Interviewer: The target is the flagellar assembly factor FliW from Paenibacillaceae.

Its sequence is: MEISTVRFGKIEIQNTEIITFPQGIPGFEQLHQFVIIKPNLELPFSFLQSVEDGDVAFIVVSPFAFYPEYEFEISEDVKQELTIEEEADVLVWNIVSIRESLEDATINLLAPIILNNKDLLGKQIILQGTKYTVKQKLIPIEHSIMEGGDL

The starting minibinder is: SMKKQIIILLILIIITLLGANGENELELKVGGISLSLKVNITEEKKEKVEKEFERLEKIPEMKEATKEFKEVFREEVEKQ

Modelled complex:
Amino acid sequence: MEISTVRFGKIEIQNTEIITFPQGIPGFEQLHQFVIIKPNLELPFSFLQSVEDGDVAFIVVSPFAFYPEYEFEISEDVKQELTIEEEADVLVWNIVSIRESLEDATINLLAPIILNNKDLLGKQIILQGTKYTVKQKLIPIEHSIMEGGDL
Amino acid sequence: SMKKQIIILLILIIITLLGANGENELELKVGGISLSLKVNITEEKKEKVEKEFERLEKIPEMKEATKEFKEVFREEVEKQ
Repeated sequence: MEISTVRFGKIEIQNTEIITFPQGIPGFEQLHQFVIIKPNLELPFSFLQSVEDGDVAFIVVSPFAFYPEYEFEISEDVKQELTIEEEADVLVWNIVSIRESLEDATINLLAPIILNNKDLLGKQIILQGTKYTVKQKLIPIEHSIMEGGDL
Repeated sequence: SMKKQIIILLILIIITLLGANGENELELKVGGISLSLKVNITEEKKEKVEKEFERLEKIPEMKEATKEFKEVFREEVEKQ
């Protein structure tokens, strides 16, 4: 099927590629169908593109490419909701936000997206009791003098 | 490695600024990464990318990787 997107124009997708978010994504609860657009298979980032609204897409990364020690537990309720039977079927994506420049890029480590890649079910969860934050630097360099850029 | 992470993020900014389904093909071979991108290059978008290079070159940890990537990017844009 064909969908029209703001960033990628018209793209061809297969129904077998559609990921269902039964509860949507926080802030976009009305959107339930997404597809992963990979600009290149060798890169750790992709775009989580809404099928229902071509104006909505999220930049997502594998968090382990930038934070190798990133870890958390997935509750039994989430495993049941996503029909997760084996860890090998689980993918983890985290939303990246870019405001003005790449050095200001942040990753939401508090709220990973959990995907059952076998059944194509996804959910953004909020971790409890963790040091991770919503706006953590994507590159962990404490050199942010250009933030805001307002002189 | 931090250099590879920086190159990956530079590629991310290229795609976010130039798009990922355009008619200009860039072959980027830099930092042990080799890939081809289809983007849409305009003078306005090139200027935004160059401003990002300027910002990143001011950061000591990113300077070398940014310079290396910038050289490859400019060479590929010239071919267009």

Designer: Every structure and binding effect here is computed, not measured.

Interviewer: What does the binder substitution Arg55Met do?

Designer: Arg55, in the second helix, only grazes target Glu100 and Ser101. The variant is a poorer predicted binder, so the start remains the reference. No reliable pose emerges, but a positive charge may be useful beside this acidic stretch.

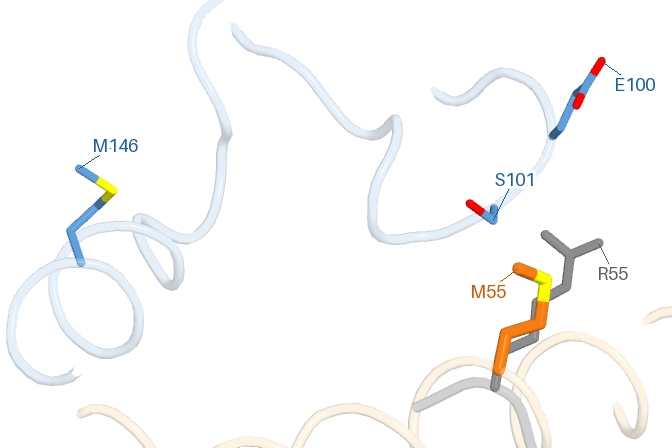
Arg55Met near target Glu100, Ser101 and Met146, with the old side chain gray, the new one orange and target residues blue. Each close-up shows one of several predicted models, with close polar atoms joined by dashes; only those that persist from model to model count as bonds in the text.

Interviewer: And Ile59Val?

Designer: The binder's Ile59 lies in a loop against target Glu103 and His143. Predicted binding is essentially unchanged, and the reference stays. Valine meets target Ile141 instead, perhaps an even trade.

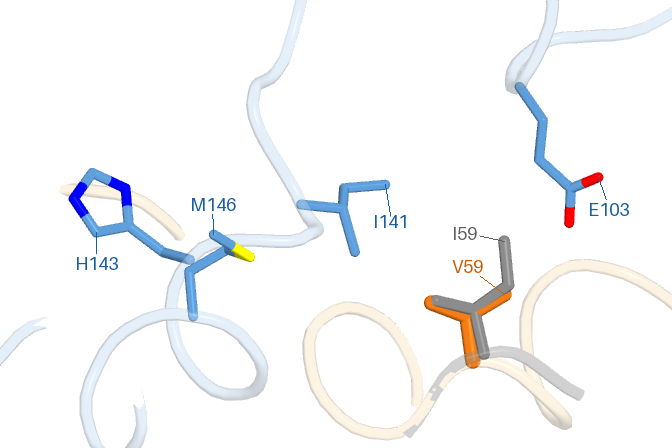
Ile59Val with target Glu103, Ile141, His143 and Met146.

Interviewer: How does Ile6Leu/Leu35Pro fare?

Designer: Ile6, in the first helix, brushes target Ile139, while Leu35, in the second strand, rests on target Asn40 and Leu43. The pair scores level with the reference and is dropped. Leu6 has no stable partner, but Pro35 keeps both of leucine's, and binder Ser34 gains a backbone hydrogen bond to target Glu42. Gains and losses elsewhere may cancel.

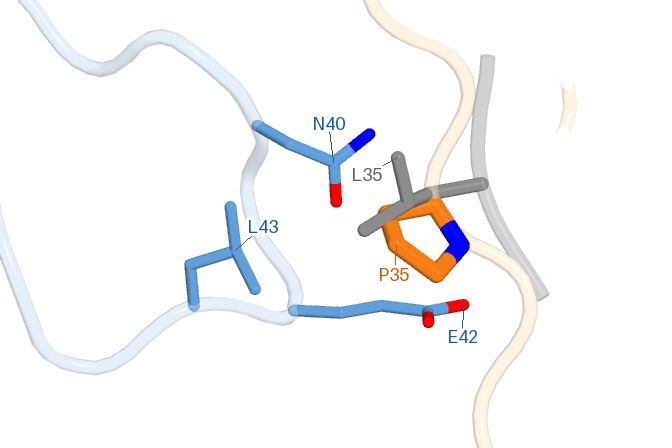
Leu35Pro with target Asn40, Glu42 and Leu43.

Interviewer: What about Ser36Tyr?

Designer: Ser36, on that same strand, just reaches target Asn40. The substitution is computed to be unfavorable and is discarded. With no dependable pose, the cause is unclear.

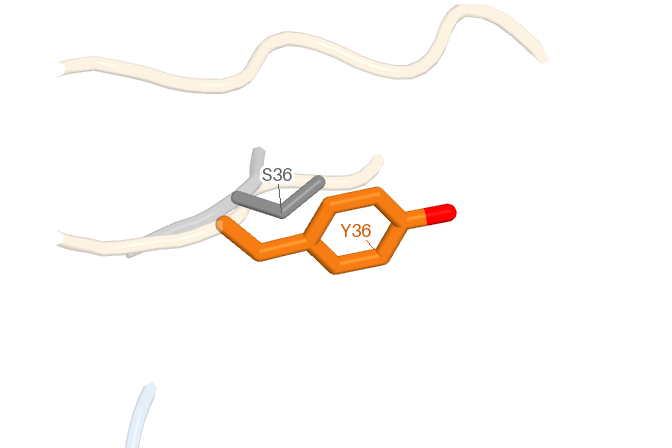
Ser36Tyr, with no target residue close enough to be drawn.

Interviewer: What happens with Gln5Ile/Leu12Phe?

Designer: Both are in the first helix, Gln5 against target Phe66 and Leu12 among target Phe45, Ile59 and Ile98. This round is a predicted loss, so the reference holds. The pose is uncertain. Phenylalanine might crowd the site leucine fills, but the pair doesn't separate the two effects.

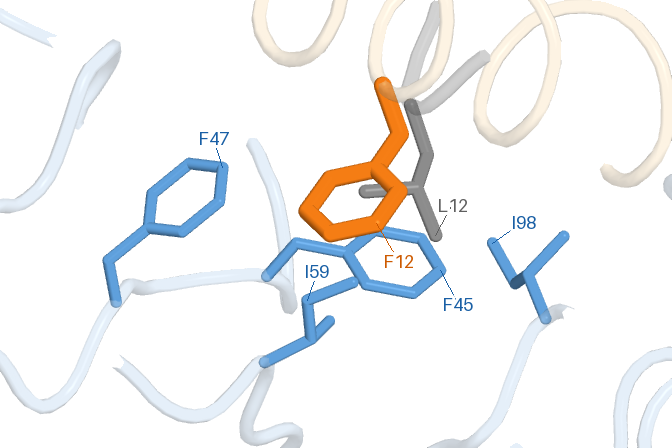
Leu12Phe with target Phe45, Phe47, Ile59 and Ile98.

Interviewer: And Gln5Ile/Thr16Leu?

Designer: Gln5 again starts on target Phe66. Thr16, farther along the helix, touches target Phe47 and makes a backbone hydrogen bond to target Arg7. The variant is predicted to bind more tightly and becomes the reference. Ile5 stays on Phe66, while Leu16 keeps the bond and lies against target Arg7, Phe47 and Ile59. Elsewhere, binder Arg55 gains a salt bridge to target Glu103. Leucine plausibly covers the hydrophobic patch better than small, polar threonine, though neither substitution can take the credit alone.

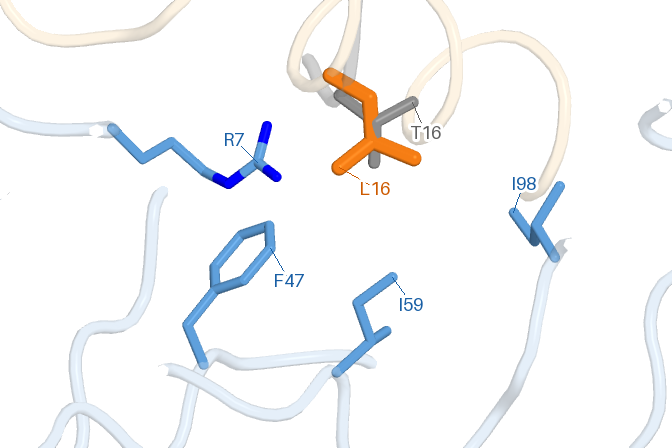
Thr16Leu with target Arg7, Phe47, Ile59 and Ile98.

Interviewer: What does Leu16Arg do from there?

Designer: It replaces the leucine nestled against target Arg7, Phe47 and Ile59. The predicted loss is large, and leucine stays. There is no trustworthy pose, but burying a positive charge among hydrophobic residues, next to another arginine, is probably costly.

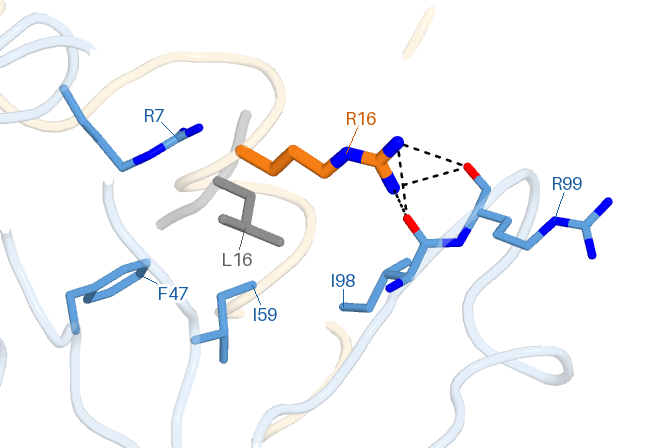
Leu16Arg with target Arg7, Phe47, Ile59, Ile98 and Arg99.

Interviewer: How about Glu61Ala?

Designer: Glu61, in the third helix, leans on target Ile141. The substitution is computed to be neutral and isn't kept. Alanine touches the same residue, suggesting that the charge adds little.

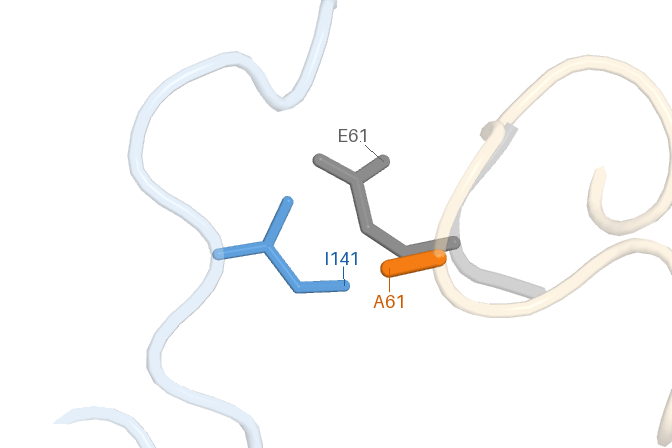
Glu61Ala with target Ile141.

Interviewer: What comes of Ile11Phe?

Designer: Ile11, in the first helix, contacts target Leu43. The result is a better predicted binder and the new reference. Phe11 reaches both Leu43 and Phe45 of the target, and binder Leu12 and Ile15 pick up target Phe47 and Phe8 respectively. The larger ring seems to seat the helix more fully on this aromatic surface, although binder Leu35 loses touch with target Asn40 and Leu43.

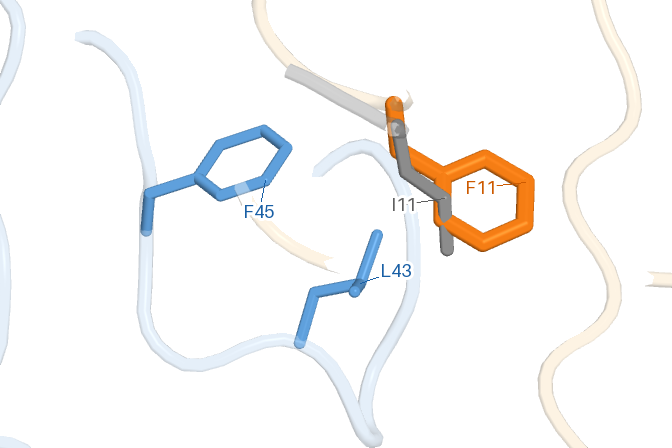
Ile11Phe with target Leu43 and Phe45.

Interviewer: And Ile6Phe/Arg55Gln?

Designer: Ile6 now has no consistent contact, while Arg55 touches target Ser101 and pairs with target Glu103. The variant scores below the reference and is set aside. Phe6 finds target Ile139 and Ile141, but Gln55 only skims arginine's partners, and binder Leu10 and Leu12 lose target Leu102 and Phe47 respectively. Either the missing charge or a shifted first helix could be responsible.

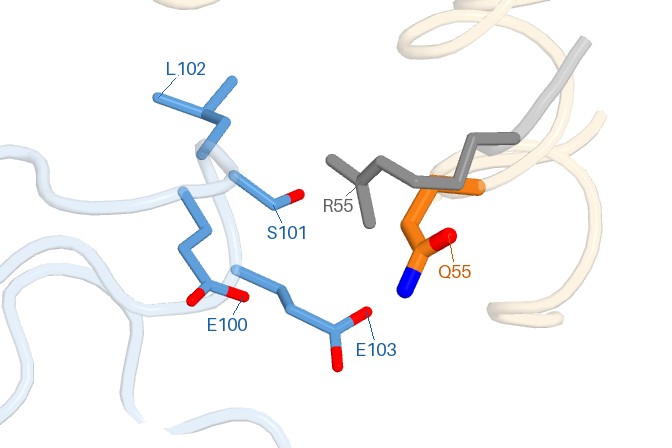
Arg55Gln with target Glu100, Ser101, Leu102 and Glu103.

Interviewer: What is the effect of Leu16Pro?

Designer: Leu16 still sits against target Arg7, Phe47 and Ile59. With proline, the design is predicted to bind far more weakly, so the reference stands. No clear pose results. Proline lacks the amide hydrogen a helix uses and is too short to replace leucine, so both backbone and packing may suffer.

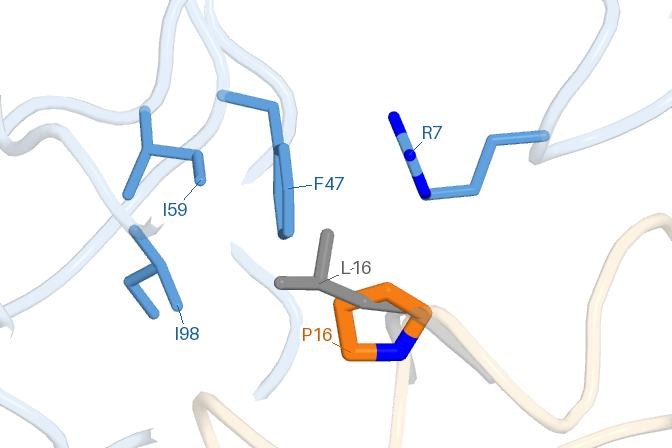
Leu16Pro laid onto the earlier design's pose, with target Arg7, Phe47, Ile59 and Ile98.

Interviewer: How does Ile8Met do?

Designer: Ile8, in the first helix, lies across target Leu43, Pro44 and Phe45. This round brings a predicted gain, and the variant takes over as the reference. Met8 touches only Leu43 and Pro44. Binder Ile13 and Glu52 gain target Leu102 and Ser101 respectively, while Arg55 loses its salt bridge. The contacts don't readily explain the result, though flexible methionine may let the helix settle better.

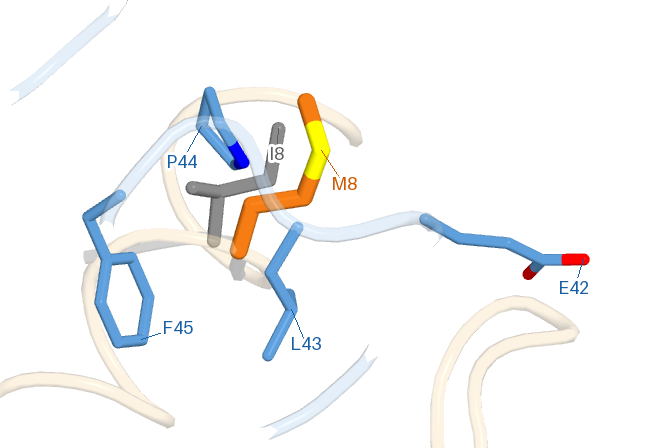
Ile8Met with target Glu42, Leu43, Pro44 and Phe45.

Interviewer: And Lys58Arg?

Designer: Lys58, in the second helix, has no lasting contact with the target. The prediction hardly moves, and lysine stays. Arginine finds no partner either, which is probably why.

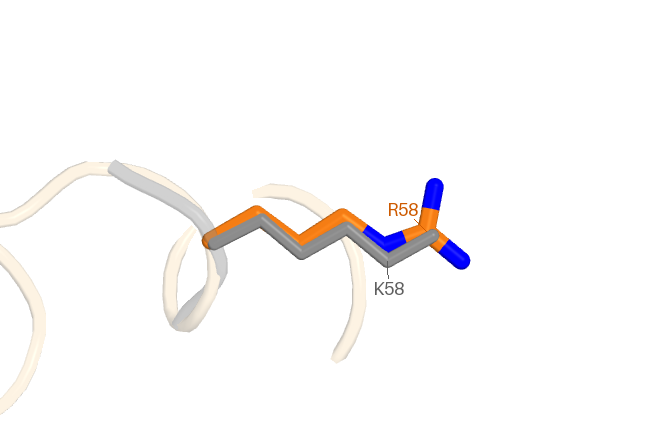
Lys58Arg, with no target residue near enough to be drawn.

Interviewer: What about Phe11Ile?

Designer: This reversion removes the ring lying on target Leu43 and Phe45. It is computed to be strongly unfavorable, so Phe11 remains. Isoleucine reaches only Leu43, and binder Met8, Leu12 and Ile15 lose target Leu43, Phe47 and Arg7 respectively. Binder Leu35 recovers its earlier partners, apparently without compensating. The ring seems to support packing along the helix.

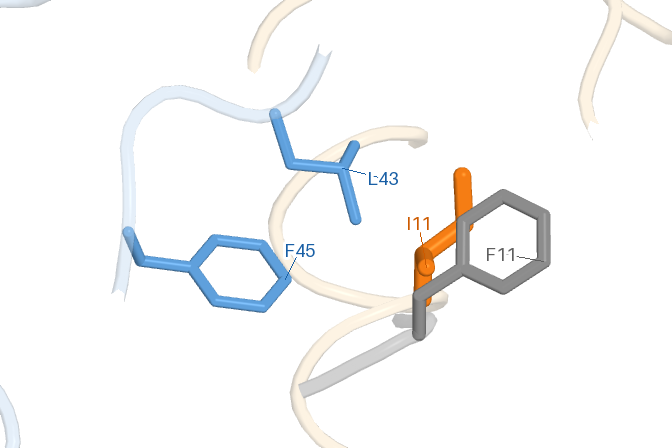
Phe11Ile with target Leu43 and Phe45.

Interviewer: And Phe11Ile/Ser34Asn together?

Designer: Phe11 spans target Leu43 and Phe45, and Ser34, in the second strand, makes a backbone hydrogen bond to target Asn40. The pair scores far below the reference and isn't adopted. Ile11 again misses Phe45, Asn34 has no stable contact, and binder Asn21 loses its backbone bond to target Arg7. Given the previous round, losing the ring is likely enough to explain this.

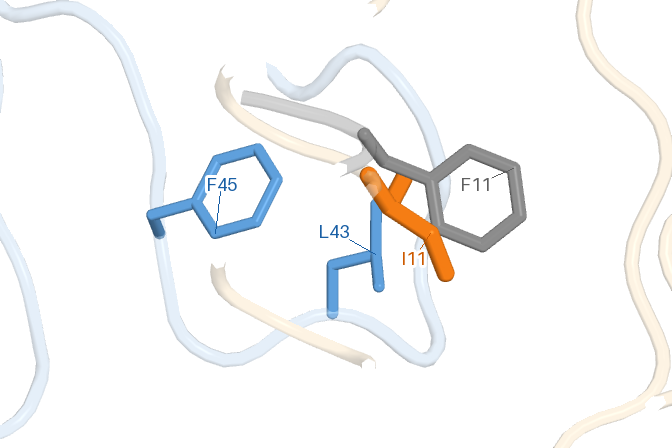
Phe11Ile from the paired substitution, with target Leu43 and Phe45.

Interviewer: What does Leu35Tyr/Ile59Phe give?

Designer: Binder Leu35 now rests on target Pro39, and binder Ile59 on target Glu103. The variant is a poorer predicted binder, leaving the reference in place. Tyr35 keeps Pro39, and Phe59 keeps Glu103 while adding target Ile141 and Ile145, so the contacts don't account for the loss.

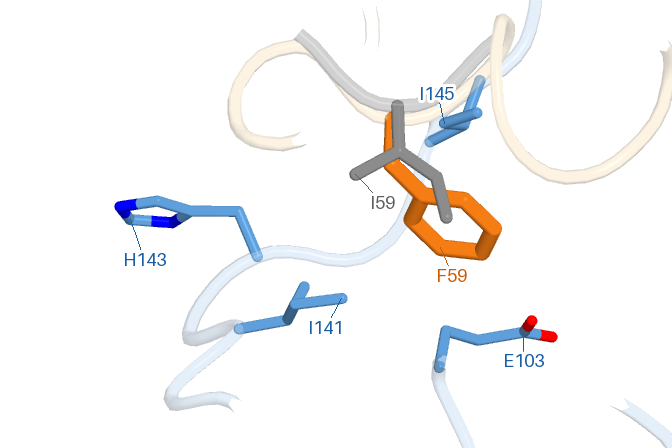
Ile59Phe with target Glu103, Ile141, His143 and Ile145.

Interviewer: Which design comes out best overall?

Designer: The one carrying Gln5Ile/Ile8Met/Ile11Phe/Thr16Leu. It is a far better predicted binder than the start, with a confidently modelled interface.

Its sequence is: SMKKIIIMLLFLIIILLLGANGENELELKVGGISLSLKVNITEEKKEKVEKEFERLEKIPEMKEATKEFKEVFREEVEKQ

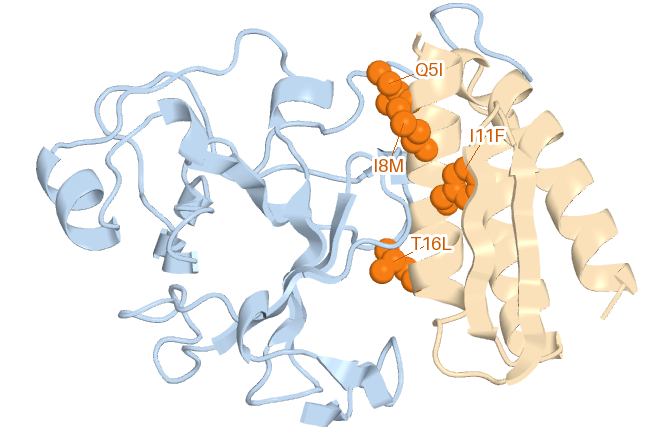
The whole final complex, with the target pale blue, the binder pale orange and side chains that differ from the start as orange spheres.

Interviewer: So what does this target want from a binder?

Designer: The predictions favor a hydrophobic first helix laid across target Leu43, Phe45, Phe47, Ile59 and Ile98. The clearest preference is for phenylalanine at binder position 11, reaching Leu43 and Phe45. Methionine is favored over isoleucine at 8, and leucine suits 16, although it arrives together with Ile5, which has no steady contact in the final model. Binder Leu12 and Ile15 fill out this surface, while Leu9, Leu10 and Ile13 cover target Leu102.

Around that core, binder Ala20 and Asn21 hydrogen-bond to the backbone of target Arg7, and binder Ser34 makes a backbone bond to target Asn40. Arginine seems worth keeping at binder position 55, even though its salt bridge doesn't persist.

The predictions most disfavor arginine or proline at 16 and a return to isoleucine at 11. Aromatic bulk is no general remedy: tyrosine at 36 is a predicted loss, as are the pairs that put rings at 6, at 12, or at 35 and 59. Modest substitutions at binder positions 58, 59 and 61 leave predicted binding about the same.